Substitutions in a nanobody designed against a putative ATP synthase epsilon subunit

The target is the putative F0F1-type ATP synthase epsilon subunit of Carsonella ruddii.

Target sequence: MKIYIFSENNFFKLENLIIVKIFFKNKSFQIMNNYVPTIGNIDFLFFNLKNKFYKIKLKNSFFVQKKKELKIICDNYEFL

Starting nanobody, numbered sequentially along the chain: EVQLVESGGGLVQAGGSLRLSCVASGIIIGNDLMAWYRQPPGNERDWVATILGDNPSYADSVKGRFTVSRDNAKNTLYLQMNSLEPEDTATYYCWDGKRNIWGQGTLVTVSS

Backbone model:
């Protein structure tokens, strides 16, 4: 699974993500590759990369998910 | 103060190779989000490669030719560039994604 993060200053891509979960207002769900194209709000992004777990706090953020791609637009972000 | 300093740029013929270095001072880059960008002459800055922990990601235009890596003992980020093409001509910038800090850039010129 690929994630594109678009912040105020930059964009970048992360590849080969396993187990991607999004959180908004204390509710979460796991992103699946075969979901119908979806847009939603997001506060936190949780994912697994090569046996490491990452959590990103996102400010004023929304996501667009289509197939194997997750695009996040945010003001800024912070790795926790 | 915190700085990222790129080096290793220069003039190279098409098909050649270069290795860029980005030495960090004032911080320890560890497993943090780091990336390489490039700005071709007269164009906007483009994303090239990202590394987070030990996981690299690449723009489609460089995949298979470029390799991003880091050496934590030397607090240094690397970009190995192989099979260079004239379209790779650009100023290459190192970026610390955790702190949003940029290097000053190193010029790479690829001649036909």
């Amino acid at each position: 699974m690929k994630i594109y993060i678009f912040s105020e200053n930059n964009f970048f891509k992360l590849e080969n993500l396993i187990i991607v979960k999004i959180f908004f207002k204390n509710k979460s769900f796991q992103i699946m590759n075969n979901y119908v194209p979806t847009i939603g709000n997001i506060d936190f992004l949780f994912f697994n990369l090569k046996n490491k777990f990452y959590k990103i706090k996102l400010k004023n953020s929304f996501f667009v998910q289509k197939k194997k791609e997750l695009k996040i637009i945010c003001d800024n972000y912070e790795f926790l | 103060e915190v700085q990222l300093v790129e080096s290793g740029g220069g003039l190279v013929q098409a098909g050649g190779s270069l290795r860029l270095s980005c030495v960090a001072s004032g911080i320890i880059i560890g497993n943090d989000l780091m990336a390489w960008y490039r700005q071709p002459p007269g164009n906007e800055r483009d994303w090239v490669a990202t590394i987070l922990g030990d996981n690299p990601s690449y723009a489609d235009s460089v995949k298979g030719r470029f390799t991003v890596s880091r050496d934590n003992a030397k607090n240094t980020l690397y970009l190995q560039m192989n099979s260079l093409e004239p379209e790779d001509t650009a100023t290459y910038y190192c970026w610390d994604g955790k702190r949003n800090i940029w290097g000053q850039g190193t010029l790479v010129t690829v001649s036909s």

All structures here are computed, and every binding outcome is a prediction drawn from them rather than a measurement.

Step 1. Leu52Pro/Ser57Gly/Tyr58Asn, in CDR2, is predicted to be strongly deleterious, and no reliable complex emerges. In the starting design, Leu52 rests against the target's Leu14, Phe47, Leu49, Tyr54 and Phe79. Ser57 hydrogen-bonds to the backbone of target Lys13 and Glu15, and the backbone of Tyr58 bonds to Lys13. Proline and glycine could both distort the loop, but the substitutions cannot be judged separately. The starting design remains the current lead.

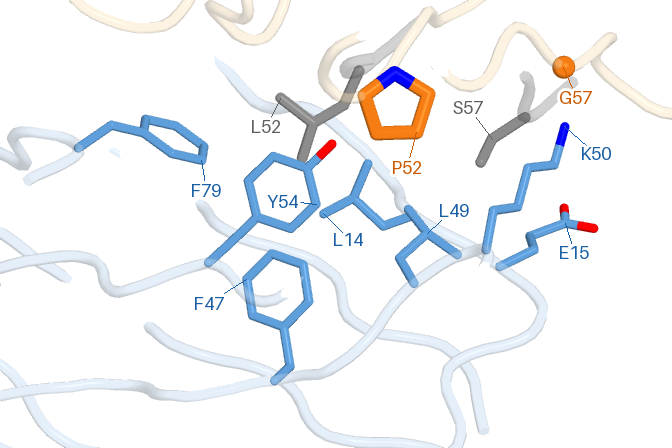
Leu52Pro and Ser57Gly near target Leu14, Glu15, Phe47 and Leu49, with old side chains in gray, new ones in orange and target residues in blue. Here and below, any dashes link polar atoms that lie close in one sampled model; the text goes by what most predictions agree on, which may be fewer bonds.

Step 2. With Ser57Leu alone, the nanobody is predicted to bind far more weakly, and its placement on the target becomes uncertain. Leucine has no hydroxyl to continue the serine's hydrogen bonds to the backbone of target Lys13 and Glu15. The site probably needs a small polar group that can sit close to the target's main chain.

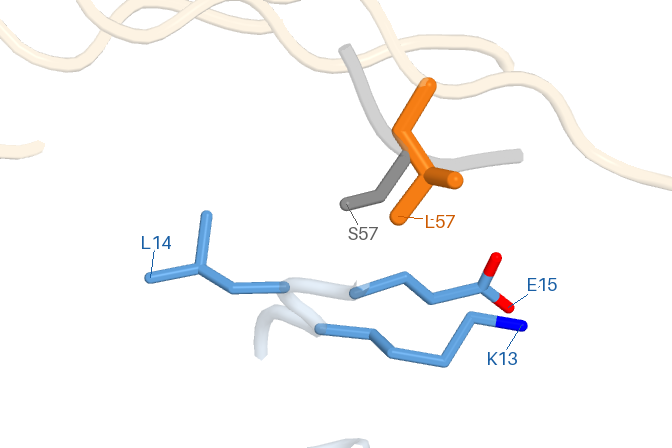
Ser57Leu beside target Lys13, Leu14 and Glu15.

Step 3. Tyr58Ser is predicted to be neutral, and the current lead is unchanged. The tyrosine bonds to target Lys13 through its own backbone, and serine keeps that bond. Since the interaction does not involve the side chain, the aromatic ring appears dispensable.

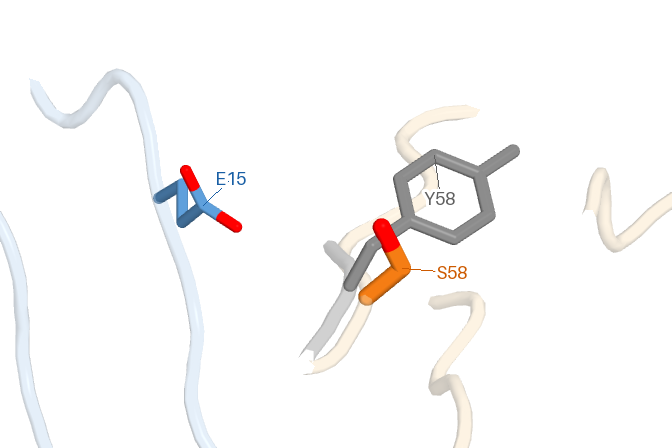
Tyr58Ser with target Glu15.

Step 4. Tyr58Leu also leaves predicted binding about the same and is not adopted. The backbone hydrogen bond to target Lys13 disappears, and leucine only grazes Lys13 and Glu15. Aromatic, small polar and aliphatic residues thus fare alike, suggesting that neither this side chain nor the bond contributes much.

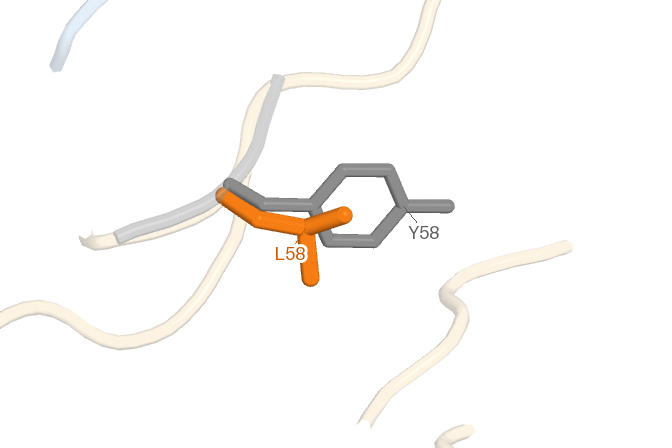
Tyr58Leu, with no target residue near enough to be drawn.

Step 5. Asn31Ser/Leu52Ile/Gly53Asp is predicted to be beneficial and becomes the current lead. In CDR1, Ser31 lightly brushes target Lys52 and Tyr54, where asparagine brushed only Lys52. Ile52 covers the same hydrophobic patch as leucine. Gly53 had only skimmed target Tyr54, whereas Asp53 lies against target Lys52 and forms a salt bridge with it. That charge pair is the most visible change, but the gain belongs to the substitutions as a group.

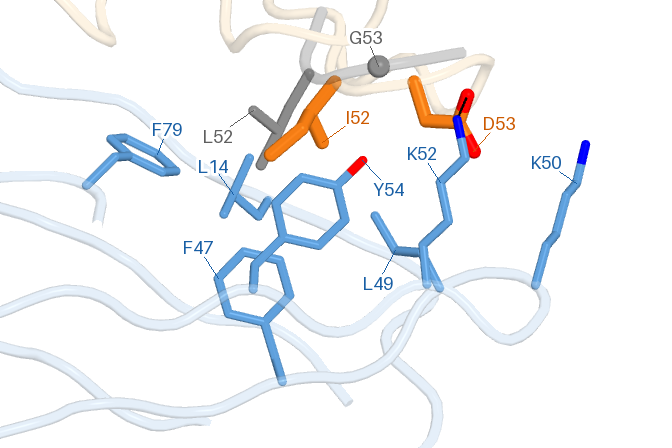
Leu52Ile and Gly53Asp near target Leu14, Phe47, Leu49, Lys52, Tyr54 and Phe79.

Step 6. Asp53Asn makes no appreciable difference to predicted binding, so aspartate stays. The salt bridge to target Lys52 is lost, but asparagine hydrogen-bonds to the backbone of target Leu49 and leans on Tyr54. The binder's Ser31 also gains hydrogen bonds to that tyrosine. These contacts may compensate, and a negative charge at position 53 does not seem essential.

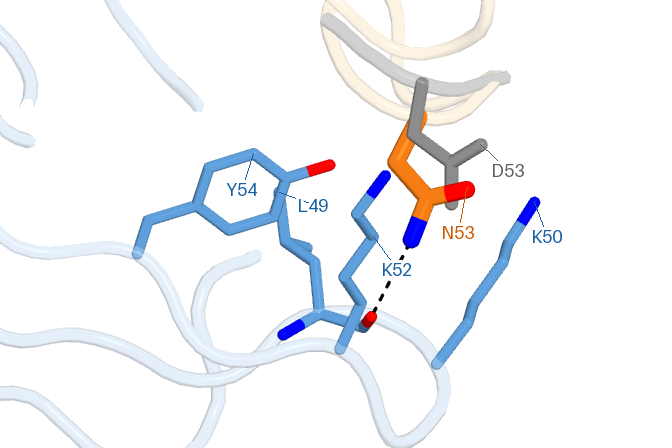
Asp53Asn among target Leu49, Lys50, Lys52 and Tyr54.

Step 7. Thr50Tyr, in CDR2, is predicted to be highly deleterious, leaving no credible binding pose. The threonine makes only glancing contact with Phe12, Lys13 and Leu14 of a target strand. Light contact need not mean spare room, and a tyrosine ring probably cannot fit between the two proteins here.

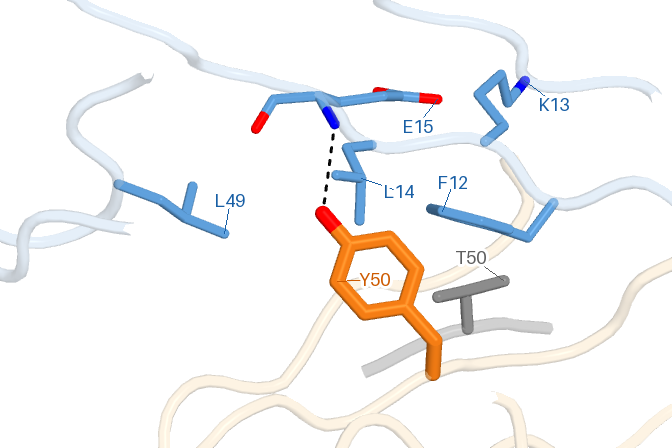
Thr50Tyr facing target Phe12, Lys13 and Leu14.

Step 8. The Thr50Ile variant is likewise predicted to bind much more weakly and cannot be placed with confidence. Isoleucine keeps threonine's branched shape but trades the hydroxyl for a larger, nonpolar group. Although target Phe12 and Leu14 are hydrophobic, the position seems to call for a compact polar residue, perhaps because it also faces the strand's backbone.

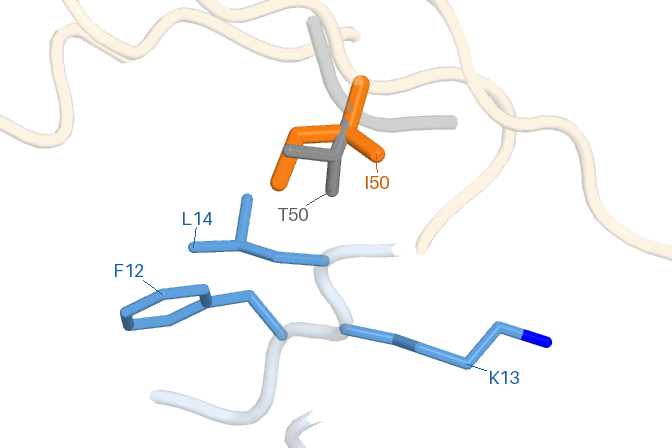
Thr50Ile next to target Phe12, Lys13 and Leu14.

Step 9. For Ser57Tyr the predicted effect is severely deleterious, with no dependable model of the complex. In the current lead, Ser57 nestles against target Glu15 and hydrogen-bonds to its backbone. Tyrosine also carries a hydroxyl, but at the far end of a rigid ring. Together with step 2, this suggests that small size matters as well as the ability to hydrogen-bond.

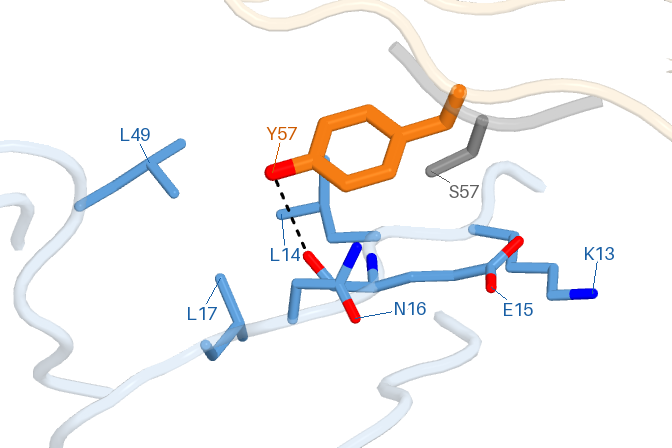
Ser57Tyr near target Lys13, Leu14, Glu15 and Asn16.

Step 10. Leu33Val/Tyr58Gln/Gly97Val is predicted to bind far more weakly, and the pose is again unresolved. Leu33, in CDR1, had rested on target Phe12 and Phe79, while the backbone of Gly97, in CDR3, hydrogen-bonded to target Tyr77. Valine could be too short at the first site and too bulky at the second. Position 58 makes little contact and has tolerated change, so it is the least likely cause, though none is isolated.

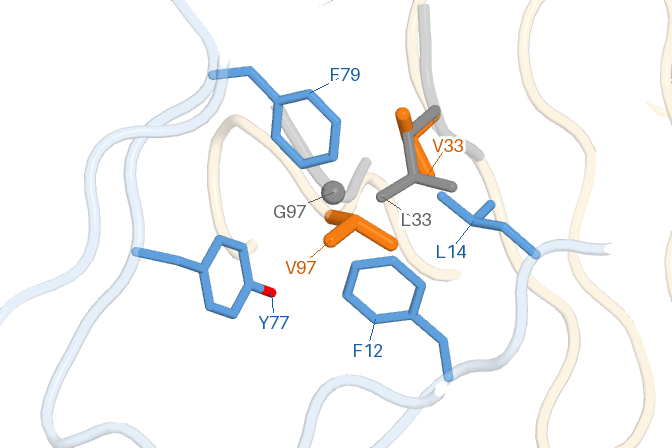
Leu33Val and Gly97Val near target Phe12, Leu14, Tyr77 and Phe79.

Step 11. Ser31Asp/Ile52Leu/Asn55Asp is predicted to be deleterious. Asp31 gains a salt bridge to target Lys52, and Leu52 retains the hydrophobic contacts of isoleucine. In CDR2, Asp55 still touches target Leu49 but exchanges the asparagine's hydrogen bond to the backbone of target Glu15 for one to Asn16. Losing that backbone bond may be costly, although the substitutions are not separated. An added salt bridge evidently does not guarantee a better prediction.

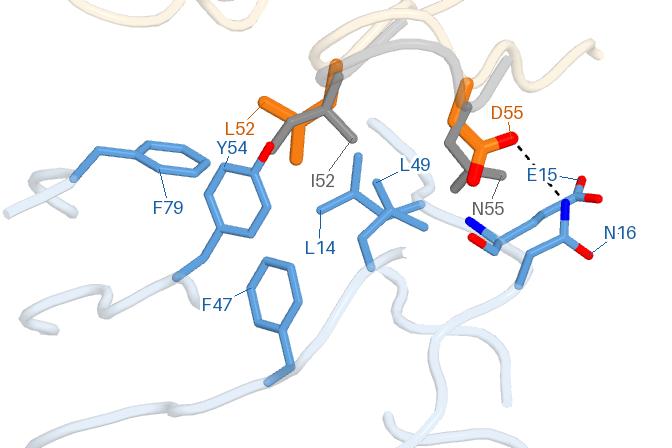
Ile52Leu and Asn55Asp near target Leu14, Glu15, Asn16, Phe47 and Leu49.

Step 12. With Thr50Asn, the design is predicted to bind more tightly, and it becomes the current lead. Where threonine merely brushed the target strand, asparagine hydrogen-bonds to the backbone of Lys13, and the binder's Ser57 gains a bond to target Glu15. Some packing is lost: framework Tyr37 leaves target Asn10, framework Trp47 leaves Phe12, and Ile52 leaves Phe47. The polar gains apparently outweigh this. A compact amide can satisfy the target's backbone in a way that isoleucine and tyrosine presumably cannot.

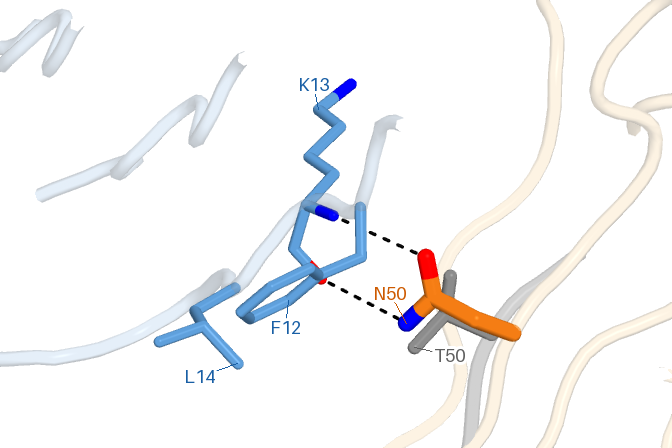
Thr50Asn alongside target Phe12, Lys13 and Leu14.

Step 13. Gly97Gln weakens predicted binding. Glutamine lies against target Tyr77 and Phe79, but the glycine's backbone hydrogen bond to Tyr77 is gone. The binder's Trp95 also loses its packing with target Phe12 and Tyr77, and Ile52 with Leu49, although Asp53 regains a salt bridge to target Lys52. A side chain here probably displaces CDR3 from its seat on the aromatic residues.

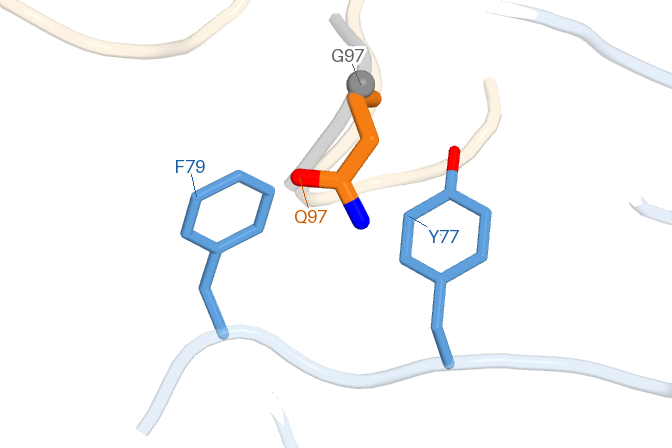
Gly97Gln beside target Tyr77 and Phe79.

Step 14. Leu33Tyr/Asp53Met/Ser57His is predicted to be strongly deleterious and yields no trustworthy pose. In the current lead, Leu33 meets target Phe12 and Phe79, Asp53 sits loosely by target Leu49, Lys50, Lys52 and Tyr54, and Ser57 hydrogen-bonds to target Lys13 and Glu15. All the replacements are larger. Histidine at 57 is a plausible cause, given steps 2 and 9, but the others may contribute.

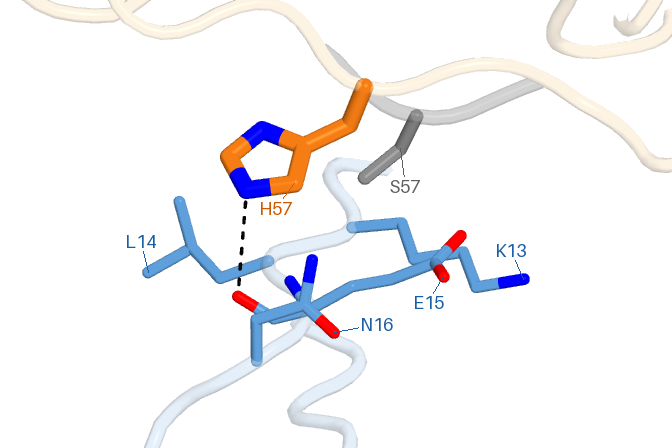
Ser57His near target Lys13, Leu14, Glu15 and Asn16.

Step 15. The conservative substitution Leu33Met is predicted to be deleterious. Methionine still reaches target Phe12 and Phe79, but the surrounding contacts shift. The binder's Ile52 trades target Phe79 for Phe47, Trp95 loses target Asn10, and Gly97 loses its bond to Tyr77. Hydrophobicity alone appears insufficient, and leucine's shorter, branched shape may let its neighbors settle better.

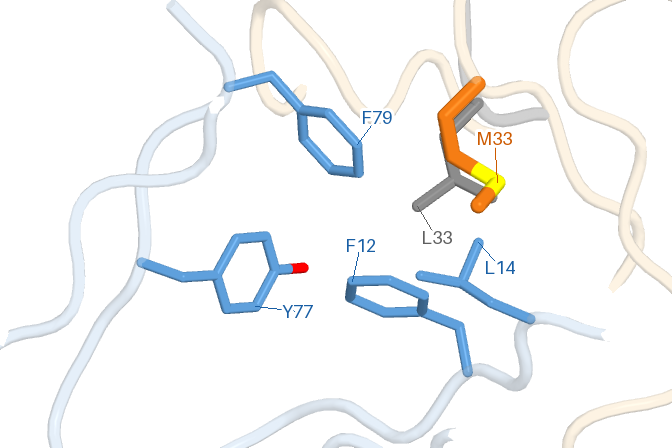
Leu33Met among target Phe12, Leu14, Tyr77 and Phe79.

Step 16. Gly97Ala is predicted to bind more weakly than the current lead. The added methyl group touches target Phe79, but the backbone hydrogen bond to Tyr77 is lost, as with glutamine. The binder's Ile52 moves from target Phe79 to Phe47, and Tyr37 gains packing and a hydrogen bond with target Asn10. That even alanine is unfavorable suggests a need for glycine's close approach or backbone flexibility.

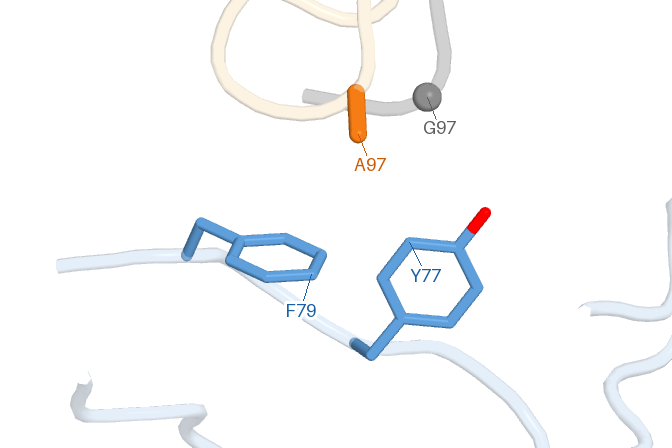
Gly97Ala next to target Tyr77 and Phe79.

Step 17. Ser57Leu, now made in the current lead, is again predicted to be strongly deleterious. This time a pose is available, with leucine lying against target Lys13, Leu14 and Glu15 but lacking the serine's hydrogen bonds. The binder's Asn55 also loses its bond to the Glu15 backbone, and Ile52 loses target Leu49. New links from Asn55 to target Lys50 and from Asp53 to target Lys52 do not rescue the design. Nonpolar contact seems a poor replacement for hydrogen bonding along this strand.

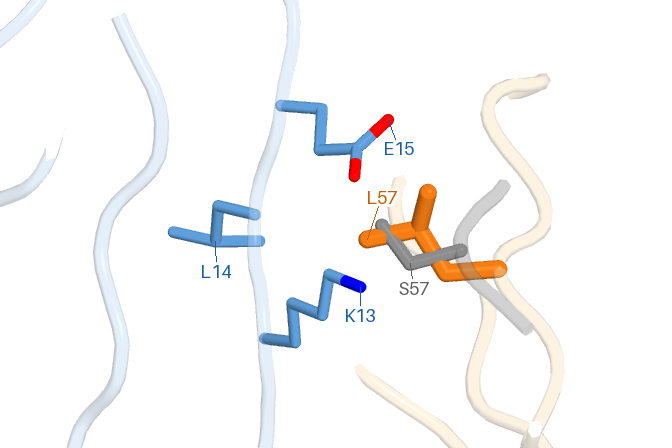
Ser57Leu against target Lys13, Leu14 and Glu15.

Step 18. Asn55Ser is predicted to be beneficial and is carried forward as the current lead. Serine gives up the asparagine's packing with target Leu49, but keeps the hydrogen bond to the Glu15 backbone and adds one to Asn16. The binder's Ile52 recovers target Phe47, while Ser57 loses its bond to the Lys13 backbone. Asp55 in step 11 reached Asn16 only at the expense of Glu15, so serine's advantage may lie in engaging both.

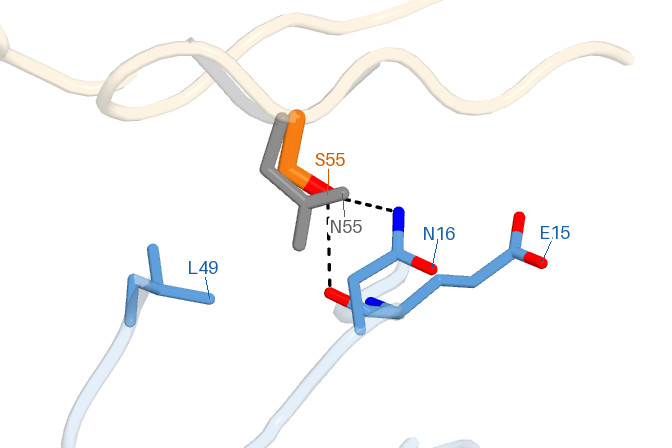
Asn55Ser with target Glu15, Asn16 and Leu49.

Step 19. Asp53His is predicted to be deleterious. In the current lead, aspartate rests on target Leu49 and Tyr54 and hydrogen-bonds to the backbone of Asn51. Histidine instead lies against target Leu49, Lys50 and Lys52, with no such bond. The binder's Lys98 loses target Phe79, while Asp54 gains a salt bridge to target Lys50, Ser55 reaches Leu49, and Ser57 regains the Lys13 backbone. These mixed changes do not fully explain the result, but the ring may fit this loop less well than aspartate or asparagine.

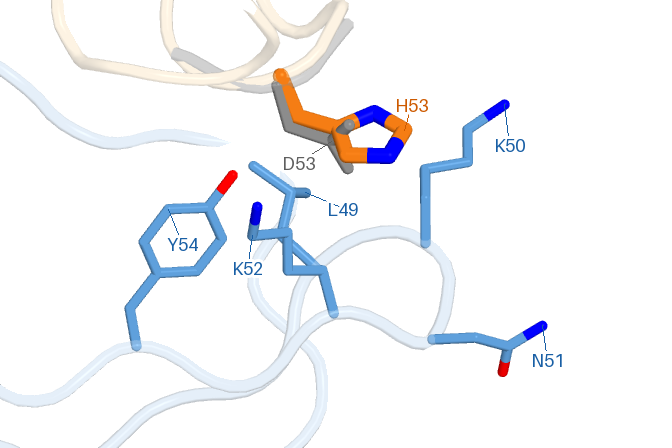
Asp53His among target Leu49, Lys50, Asn51, Lys52 and Tyr54.

The best design overall is that of step 18, carrying Asn31Ser/Thr50Asn/Leu52Ile/Gly53Asp/Asn55Ser. It is predicted to bind far more tightly than the starting nanobody, with a confidently modelled interface.

Final sequence: EVQLVESGGGLVQAGGSLRLSCVASGIIIGSDLMAWYRQPPGNERDWVANIIDDSPSYADSVKGRFTVSRDNAKNTLYLQMNSLEPEDTATYYCWDGKRNIWGQGTLVTVSS

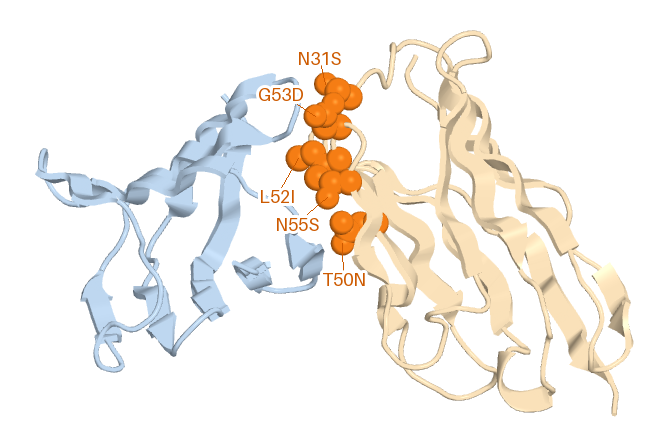
The final complex, with the target in pale blue, the binder in pale orange and side chains that differ from the start as orange spheres.

Against this target, the predictions favor close hydrophobic packing bordered by small hydrogen-bonding residues. Ile52 of the binder covers target Leu14, Phe47, Leu49, Tyr54 and Phe79, and leucine makes the same contacts. Leu33, preferred over methionine, meets target Phe12 and Phe79. Trp95 lies on target Asn10, Phe12 and Tyr77, and framework Tyr37 and Trp47 engage target Phe11, though these binder positions are never varied.

Along the target's Lys13 to Asn16 segment, the predictions favor compact polar side chains: asparagine at binder position 50 and serine at 55 and 57. Aspartate or asparagine suits position 53, near target Leu49 and Tyr54, with no salt bridge required. Ser31 hydrogen-bonds to target Lys52 and Tyr54 in the final model, although its contribution is not isolated. Glycine is favored at 97, where the backbone bonds to target Tyr77, while position 58 accepts varied side chains. The changes to avoid are bulky or nonpolar residues at 50 and 57, histidine at 53, and even a small side chain at 97.